# Varying an antibody Fv against a bacterial DUF1971 protein

The target is a bacterial DUF1971 domain-containing protein, and the sequence used may represent just one domain. Its binding site spans a short helix, several strands and the neighbouring loops, mixing hydrophobic patches with charged side chains.

Target sequence: MVLPYCSTPIFDEVTLPAALRSEHHTKAGVWGVIRVIEGRLKLTYLDPASEVILTPERSGLVLPEQPHFVEPLGAMRMQVDFYDQQPSL

Starting Fv: VH: QVQLVQSGAEVKKPGASVKVSCKGSGYTSANRFIHWVRQAPGQRLEWIGEIYPKSGYAKYNQKFKGRVTLTVDISASTAYMELSSLRSEDTAVYYCARGPLPVKESIWGQGTLVTVSS VL: DVVMTQSPLSLPVTPGEPASISCRSSQSLVLDPEFNALNWYLQKPGQSPQLLIYGVSGRGSGVPDRFSGSGSGTDFTLKISRVEAEDVGVYYCMQPNQYPPTFGQGTKVEIK

Predicted structure:
């Protein structure tokens, strides 16, 4: 079983940091799982370009150094879990 | 081998507008943010705004609210920054930059001097 | 706006010696231990800014390993382990954590 070694605070559509709403990526060797607690969040991957709508039933996986950004689609709450090896989901 | 080439220097009078272009070459720029930053003489760098060309999503520094518009012509691989109601305080070198601030690759244009004088 | 304050503002150096630049933010920049939102840029004389350090400690593409970044919360440091003549210019820290992204005043590094 793979467990996250740390997580962000829970963010909402007001508190979500600017850095996450603009292109960014995790460090080498770091996977992220973007988990929506309430509402909807649009995840955009940049390389290759694709989009997915995240919900409480659909988390988003970010690979090490994979460029992406997120956009709240209205009121929402979310959290990112970080892993030092590929998580299974 | 991505390059950003900006339009040439401009001299404007107060109250006019300026539109600076930023043409990308090499790899596609449509799925990367373009940022605009300026530097007045002897001053620190100042972020103006950002645009994601593929969707047109843009965010602006509130300092410039209502005076700046960012656009992109995807077919021409060219981003534009238009600043209206120019003041002498807007005299600066204006830069476009590809790549968001927290990634390891960052490409900057050569800068465009905009001079506002009466 | 988050205010970024650099120290020193002028840093005369001797080639071959180490150098250290401090950057302090008016608010915490920590998103989490793995994503500390703080960049460093070098603007060499007559040139556009160039990325040195992203995310507190990651080196940008092509940046020599003599450059290193560290810090967390509100206190960040750029170190040059062995200054070379080509390292002269103005160094800026920048936070992309909150809108608007903001830069420090700059630290002018020059050969004495």
């Amino acid at each position: 079983m793979v467990l996250p070694y740390c997580s962000t605070p829970i963010f909402d559509e007001v508190t979500l940091p600017a850095a996450l709403r603009s292109e960014h990526h995790t460090k080498a060797g770091v996977w992220g799982v973007i988990r929506v607690i309430e509402g909807r969040l649009k995840l955009t991957y940049l390389d290759p370009a694709s989009e997915v709508i995240l919900t409480p039933e659909r988390s988003g996986l970010v690979l090490p150094e994979q460029p992406h950004f997120v956009e709240p689609l209205g009121a929402m709450r979310m959290q990112v879990d970080f892993y030092d090896q590929q998580p299974s989901l | 081998q991505v390059q950003l080439v900006q339009s040439g220097a401009e001299v404007k009078k107060p109250g006019a507008s300026v539109k600076v272009s930023c043409k990308g070459s090499g790899y596609t720029s449509a799925n990367r943010f373009i940022h605009w930053v300026r530097q007045a003489p002897g001053q620190r760098l100042e972020w103006i705004g950002e645009i994601y060309p593929k969707s047109g999503y843009a965010k602006y520094n509130q300092k410039f609210k209502g005076r700046v518009t960012l656009t992109v012509d995807i077919s021409a691989s060219t981003a534009y920054m238009e600043l209206s109601s120019l003041r002498s305080e807007d005299t600066a070198v204006y830069y476009c930059a590809r790549g968001p601030l927290p990634v390891k690759e960052s490409i900057w244009g050569q800068g465009t001097l905009v001079t506002v004088s009466s | 706006d988050v205010v970024m304050t650099q120290s020193p503002l002028s840093l005369p150096v001797t080639p071959g010696e180490p150098a250290s630049i401090s950057c302090r933010s008016s608010q915490s920049l920590v998103l989490d231990p793995e994503f500390n939102a703080l960049n460093w840029y070098l603007q060499k004389p007559g040139q556009s800014p160039q990325l040195l350090i992203y995310g507190v400690s990651g080196r940008g593409s092509g940046v020599p390993d003599r450059f290193s970044g560290s810090g967390s919360g509100t206190d960040f440091t750029l170190k040059i382990s062995r200054v070379e003549a080509e390292d002269v210019g103005v160094y800026y820290c920048m936070q992309p954590n909150q809108y608007p992204p903001t830069f420090g005043q700059g630290t002018k590094v020059e050969i004495k």

HC and LC mark the antibody's heavy and light chains, and residues without a chain label belong to the target. Numbering is sequential along each chain. All structures and outcomes here are computed predictions, with no experimental testing behind them. Each candidate is built on and compared with the parent, the best design so far.

## HC Y52G/LC N97Y

Combining HC Y52G with LC N97Y leaves predicted binding about the same, so the parent stays. In CDR-H2, glycine gives up tyrosine's packing against T44, L46 and F69, and HC N31 loses its hydrogen bond to the L46 backbone. In CDR-L3, the new tyrosine keeps the backbone bond to A18 and adds contact with P17. Gain and loss may cancel.

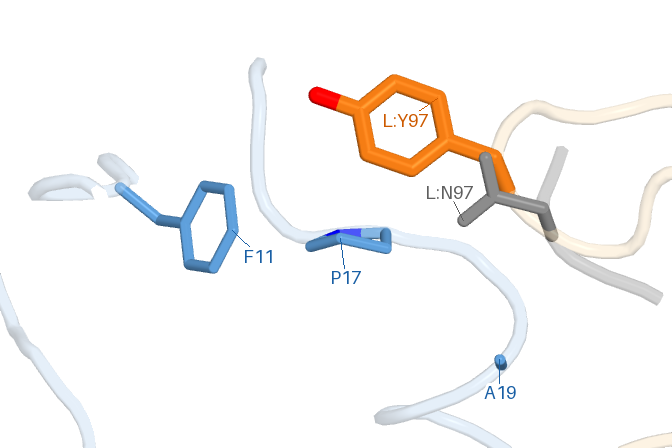
LC N97Y near target F11, P17 and A19, with the old side chain gray, the new one orange and target residues blue. Only one of the repeated predictions is pictured each time, with dashes for its possible hydrogen bonds; the description keeps to bonds found in a majority of the models.

## LC D32S

LC D32S makes little predicted difference and is not kept. Both side chains rest against T8, suggesting that this CDR-L1 contact does not need a negative charge.

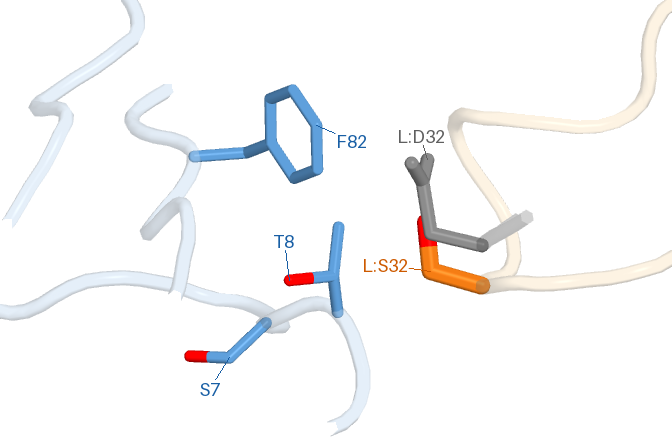
LC D32S beside target S7, T8 and F82.

## HC R32H/K54W

The HC R32H/K54W candidate is a poorer predicted binder and is dropped. In the parent, HC R32 in CDR-H1 forms salt bridges with E23 and D47, while HC K54 in CDR-H2 only grazes A49. Shorter, mostly neutral histidine would probably serve those acids poorly, but the candidate cannot be placed reliably on the target, so its contacts are unknown.

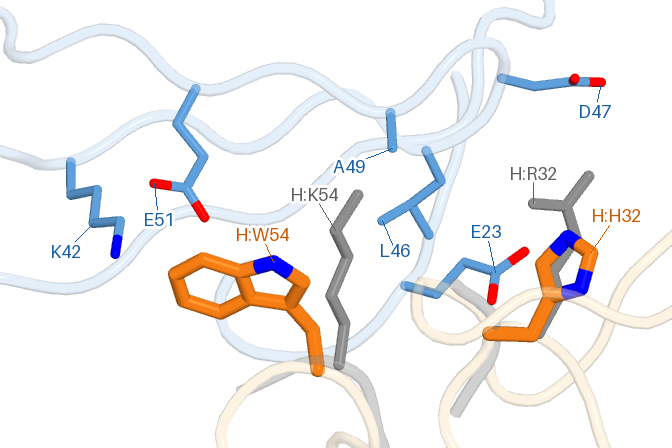
HC R32H/K54W laid onto the parent's pose, near target E23, D47 and A49.

## LC P96S

LC P96S is predicted to stabilize the complex and is carried forward. This CDR-L3 position keeps its backbone hydrogen bond with A19, while the LC G55 backbone gains one to K27. Removing proline's rigid ring may let the light chain settle differently, though the local contact does not explain the gain.

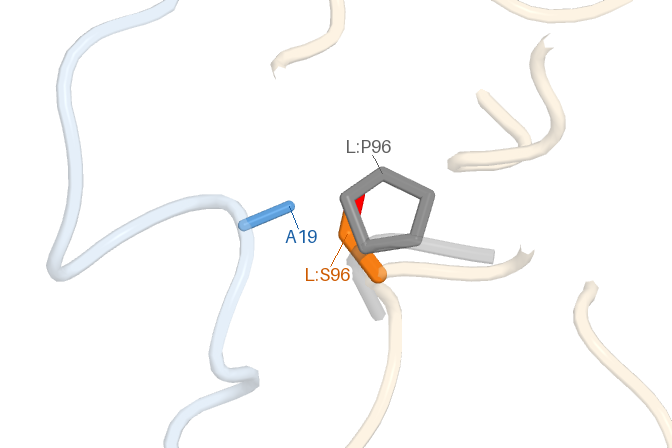
LC P96S beside target A19.

## HC R32L/L101V

HC R32L/L101V is predicted to destabilize the complex severely and is discarded. Leucine at HC 32 loses arginine's salt bridges to E23 and D47 and its contacts with L46. In CDR-H3, the shorter valine no longer reaches S22, and neighbouring residues lose packing on A19 and a hydrogen bond to H25. Either substitution could account for much of the damage.

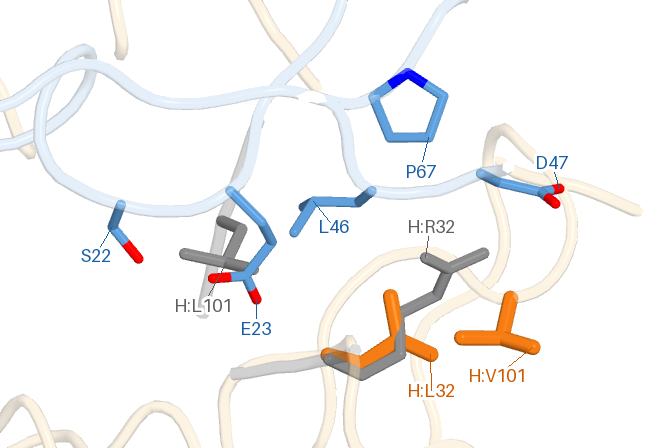
HC R32L/L101V with target S22, E23, L46 and D47.

## HC Y57K/LC G58D

With HC Y57K/LC G58D, the Fv is a better predicted binder and becomes the parent. The CDR-H2 tyrosine only brushes R21 and E71, whereas lysine forms a salt bridge with E71. In CDR-L2, aspartate turns glycine's marginal contact with K27 into packing and a salt bridge. Both supply a complementary charge, although their contributions cannot be separated.

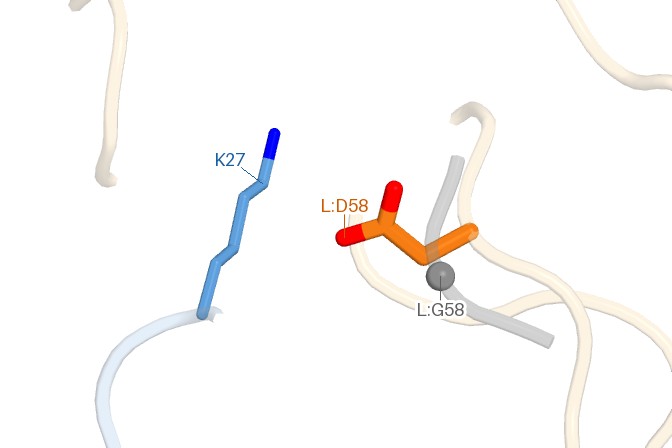
LC G58D beside target K27.

## HC N31V/E50T

HC N31V/E50T gives a much poorer predicted binder, and the parent stands. At HC 31 in CDR-H1, both residues lie loosely against L46 and A49. In CDR-H2, the shorter threonine loses glutamate's hydrogen bond to S22, and the HC F33 backbone also loses its bond to E23. These missing polar contacts plausibly contribute to the drop.

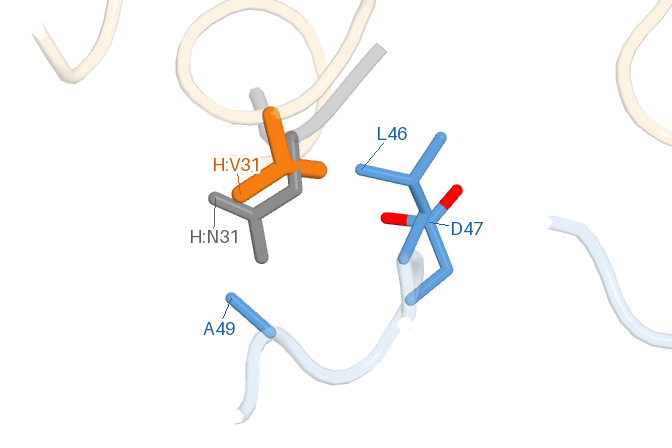
HC N31V near target L46, D47 and A49.

## HC R32L/LC F35L

The pair HC R32L/LC F35L is predicted to destabilize the complex and is set aside. The salt bridges to E23 and D47 vanish again. In CDR-L1, phenylalanine lies against P17, A19 and L20, while its replacement meets T8, F11, L20 and F82. Whatever that new packing offers, it apparently cannot offset the lost charge pairing.

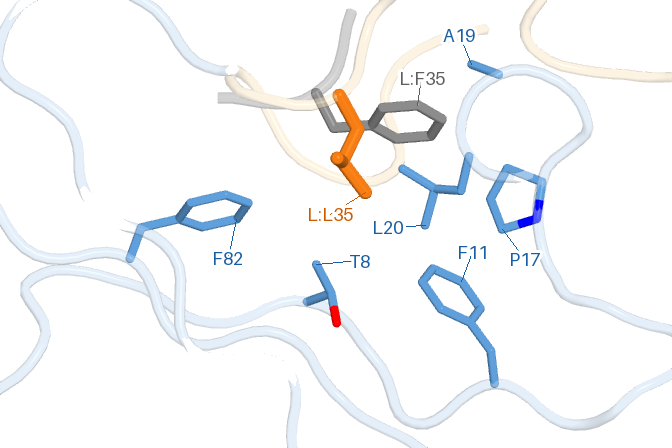
LC F35L among target T8, F11, P17, A19, L20 and F82.

## HC P102L

HC P102L yields a better predicted binder and is adopted. The CDR-H3 proline has no lasting contact with the target, but leucine packs against A19 and forms a backbone hydrogen bond with H25. Unlike proline, it has an amide hydrogen and a freer backbone, which may help the loop fit. HC H35 also gains a bond to S22 and HC K104 one to H25, while HC F33 loses its bond to E23.

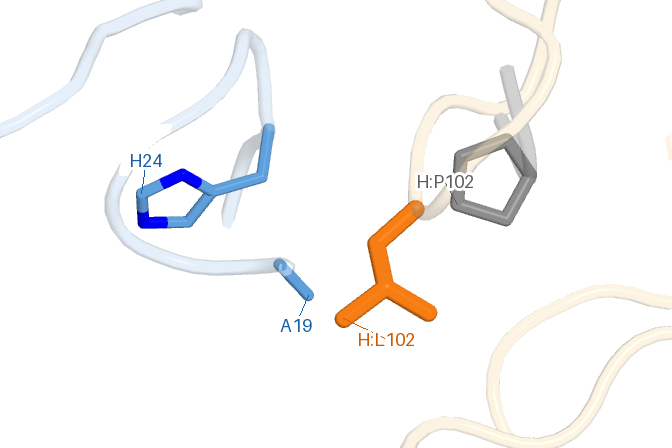
HC P102L near target A19 and H24, with the previous binder laid onto the new pose.

## HC N31Q/F33Y

Introducing HC N31Q/F33Y is predicted to destabilize the complex, so neither substitution is kept. In this parent, HC N31 bonds to the L46 backbone and packs against L46 and A49, whereas the longer glutamine merely skims L46. Tyrosine preserves the ring's contacts with S22, E23 and F69 and adds a bond to the R21 backbone. An added hydrogen bond does not guarantee a net gain.

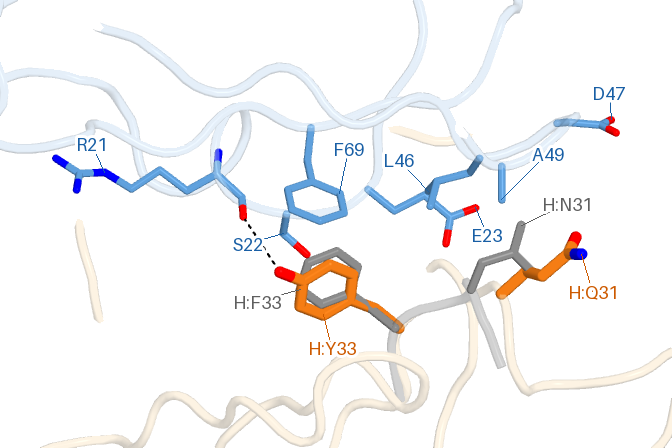
HC N31Q/F33Y with target R21, S22, E23, L46 and F69.

## HC N31L

Predicted binding is essentially unchanged by HC N31L, and the parent remains. Leucine also forfeits the bond to L46 and the close packing, so these appear dispensable. Their loss alone therefore seems unlikely to explain the previous candidate.

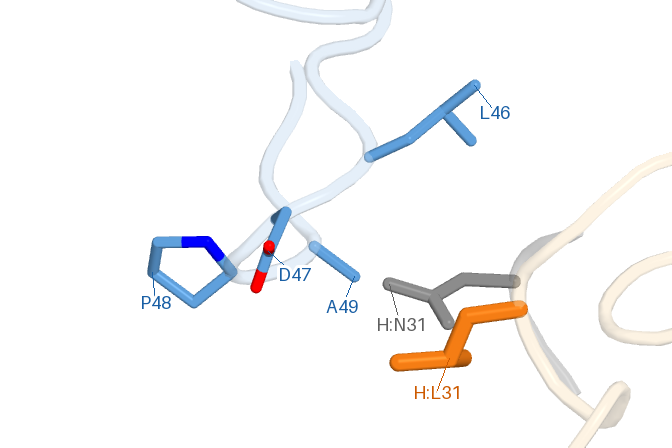
HC N31L beside target L46, D47, P48 and A49.

## LC D32S/A37L

LC D32S/A37L is predicted to stabilize the complex, and both CDR-L1 substitutions are retained. Serine sits against F82, which aspartate only grazes. Leucine extends alanine's faint contact with A19 into packing against P17 and A19. Since LC D32S alone is neutral in an earlier parent, the added hydrophobic bulk is a plausible cause, but the two may act together.

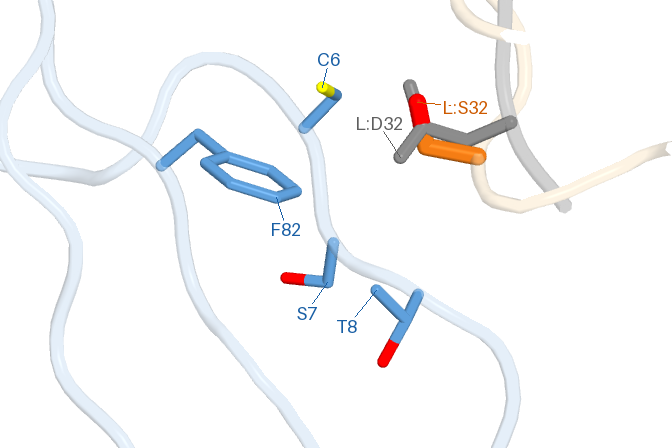
LC D32S near target C6, S7, T8 and F82.

## HC S29F

HC S29F has no appreciable predicted effect and is left behind. Neither residue engages the target steadily from this CDR-H1 position, so the ring presumably has nothing to pack against.

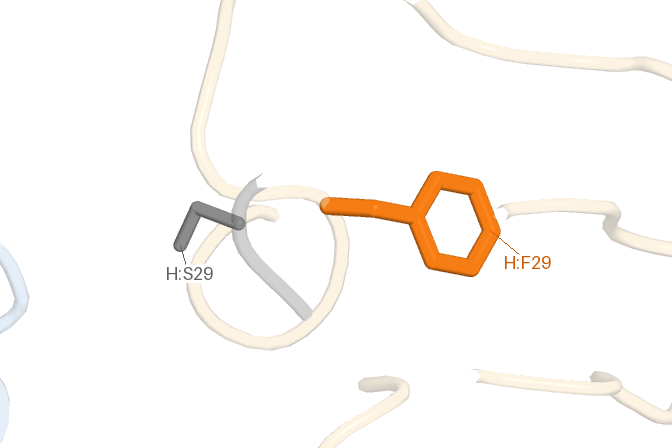
HC S29F, with no target residue close enough to be drawn.

## HC E50L

HC E50L makes a poorer predicted binder, so glutamate stays. Leucine's side chain cannot hydrogen bond to S22, and HC H35 loses its bond to that residue too. Together with the candidate carrying HC E50T, this suggests that S22 needs a polar partner long enough to reach it.

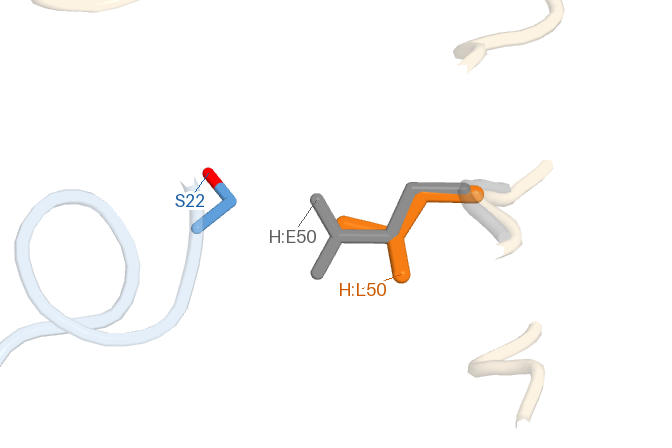
HC E50L beside target S22.

## LC F35L/N36R

The LC F35L/N36R candidate is a better predicted binder and replaces the parent. Neither original CDR-L1 residue holds a steady contact in that parent. Leucine now nestles against T8, F11 and L20, while LC S32 gains a hydrogen bond to the S7 backbone and LC E34 one to Y5. Arginine lands near the similarly charged K27, so the gains may come despite some repulsion.

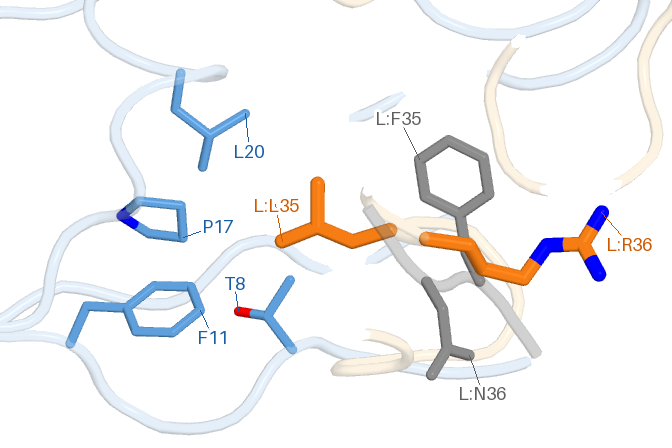
LC F35L/N36R with target T8, F11, P17 and L20.

## HC F33H/K59N

HC F33H/K59N is predicted to bind about as well as the parent and is not adopted. Histidine keeps the ring packing against S22 and F69, and trades packing on E23 for a bond to its backbone. In CDR-H2, asparagine loses only lysine's glancing contact with R21.

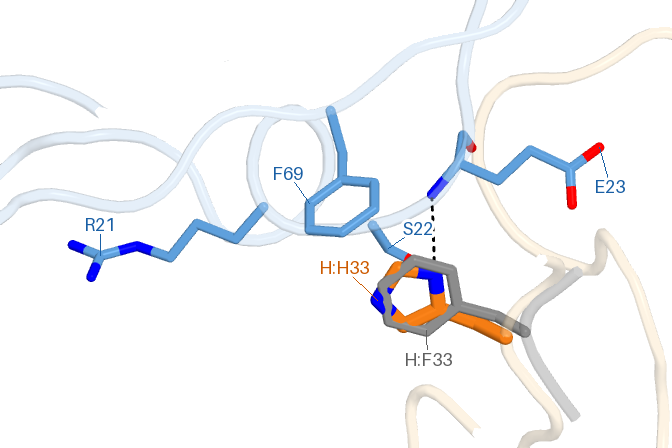
HC F33H among target R21, S22, E23 and F69.

## The resulting Fv

The best design carries HC Y57K/P102L and LC D32S/F35L/N36R/A37L/G58D/P96S. It is a far better predicted binder than the starting Fv, and its interface is modelled with confidence.

Final Fv: VH: QVQLVQSGAEVKKPGASVKVSCKGSGYTSANRFIHWVRQAPGQRLEWIGEIYPKSGKAKYNQKFKGRVTLTVDISASTAYMELSSLRSEDTAVYYCARGPLLVKESIWGQGTLVTVSS VL: DVVMTQSPLSLPVTPGEPASISCRSSQSLVLSPELRLLNWYLQKPGQSPQLLIYGVSDRGSGVPDRFSGSGSGTDFTLKISRVEAEDVGVYYCMQSNQYPPTFGQGTKVEIK

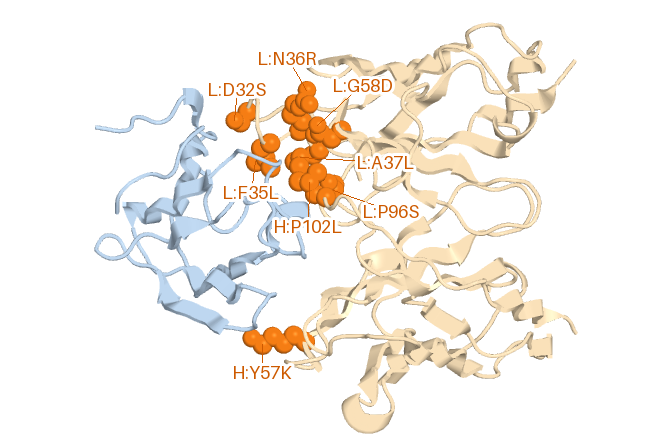
The final complex, with the target pale blue, the binder pale orange and side chains that differ from the start as orange spheres.

## What this target wants from a binder

On the heavy chain, the predictions favor complementary charges: arginine at HC 32 for E23 and D47, lysine at HC 57 for E71, and lysine at HC 104 for E65, though the last is never varied. They also favor HC E50 and HC H35 as hydrogen-bond partners for S22, a ring at HC 33 against F69, and leucine over proline at HC 102.

On the light chain, the favored designs place leucines at LC 35 and LC 37 against the hydrophobic patch around F11, P17 and L20, with aspartate at LC 58 near K27. Each of these arrives with a second substitution, so its own share is uncertain. LC 96 and LC 97 hold A19 and A18 through backbone bonds, with serine preferred to proline at LC 96.

The predictions argue against removing the charge at HC 32, putting a short or nonpolar residue at HC 50, or combining HC N31Q/F33Y. Bulk that cannot reach the target, as at HC 29, is expected to add nothing.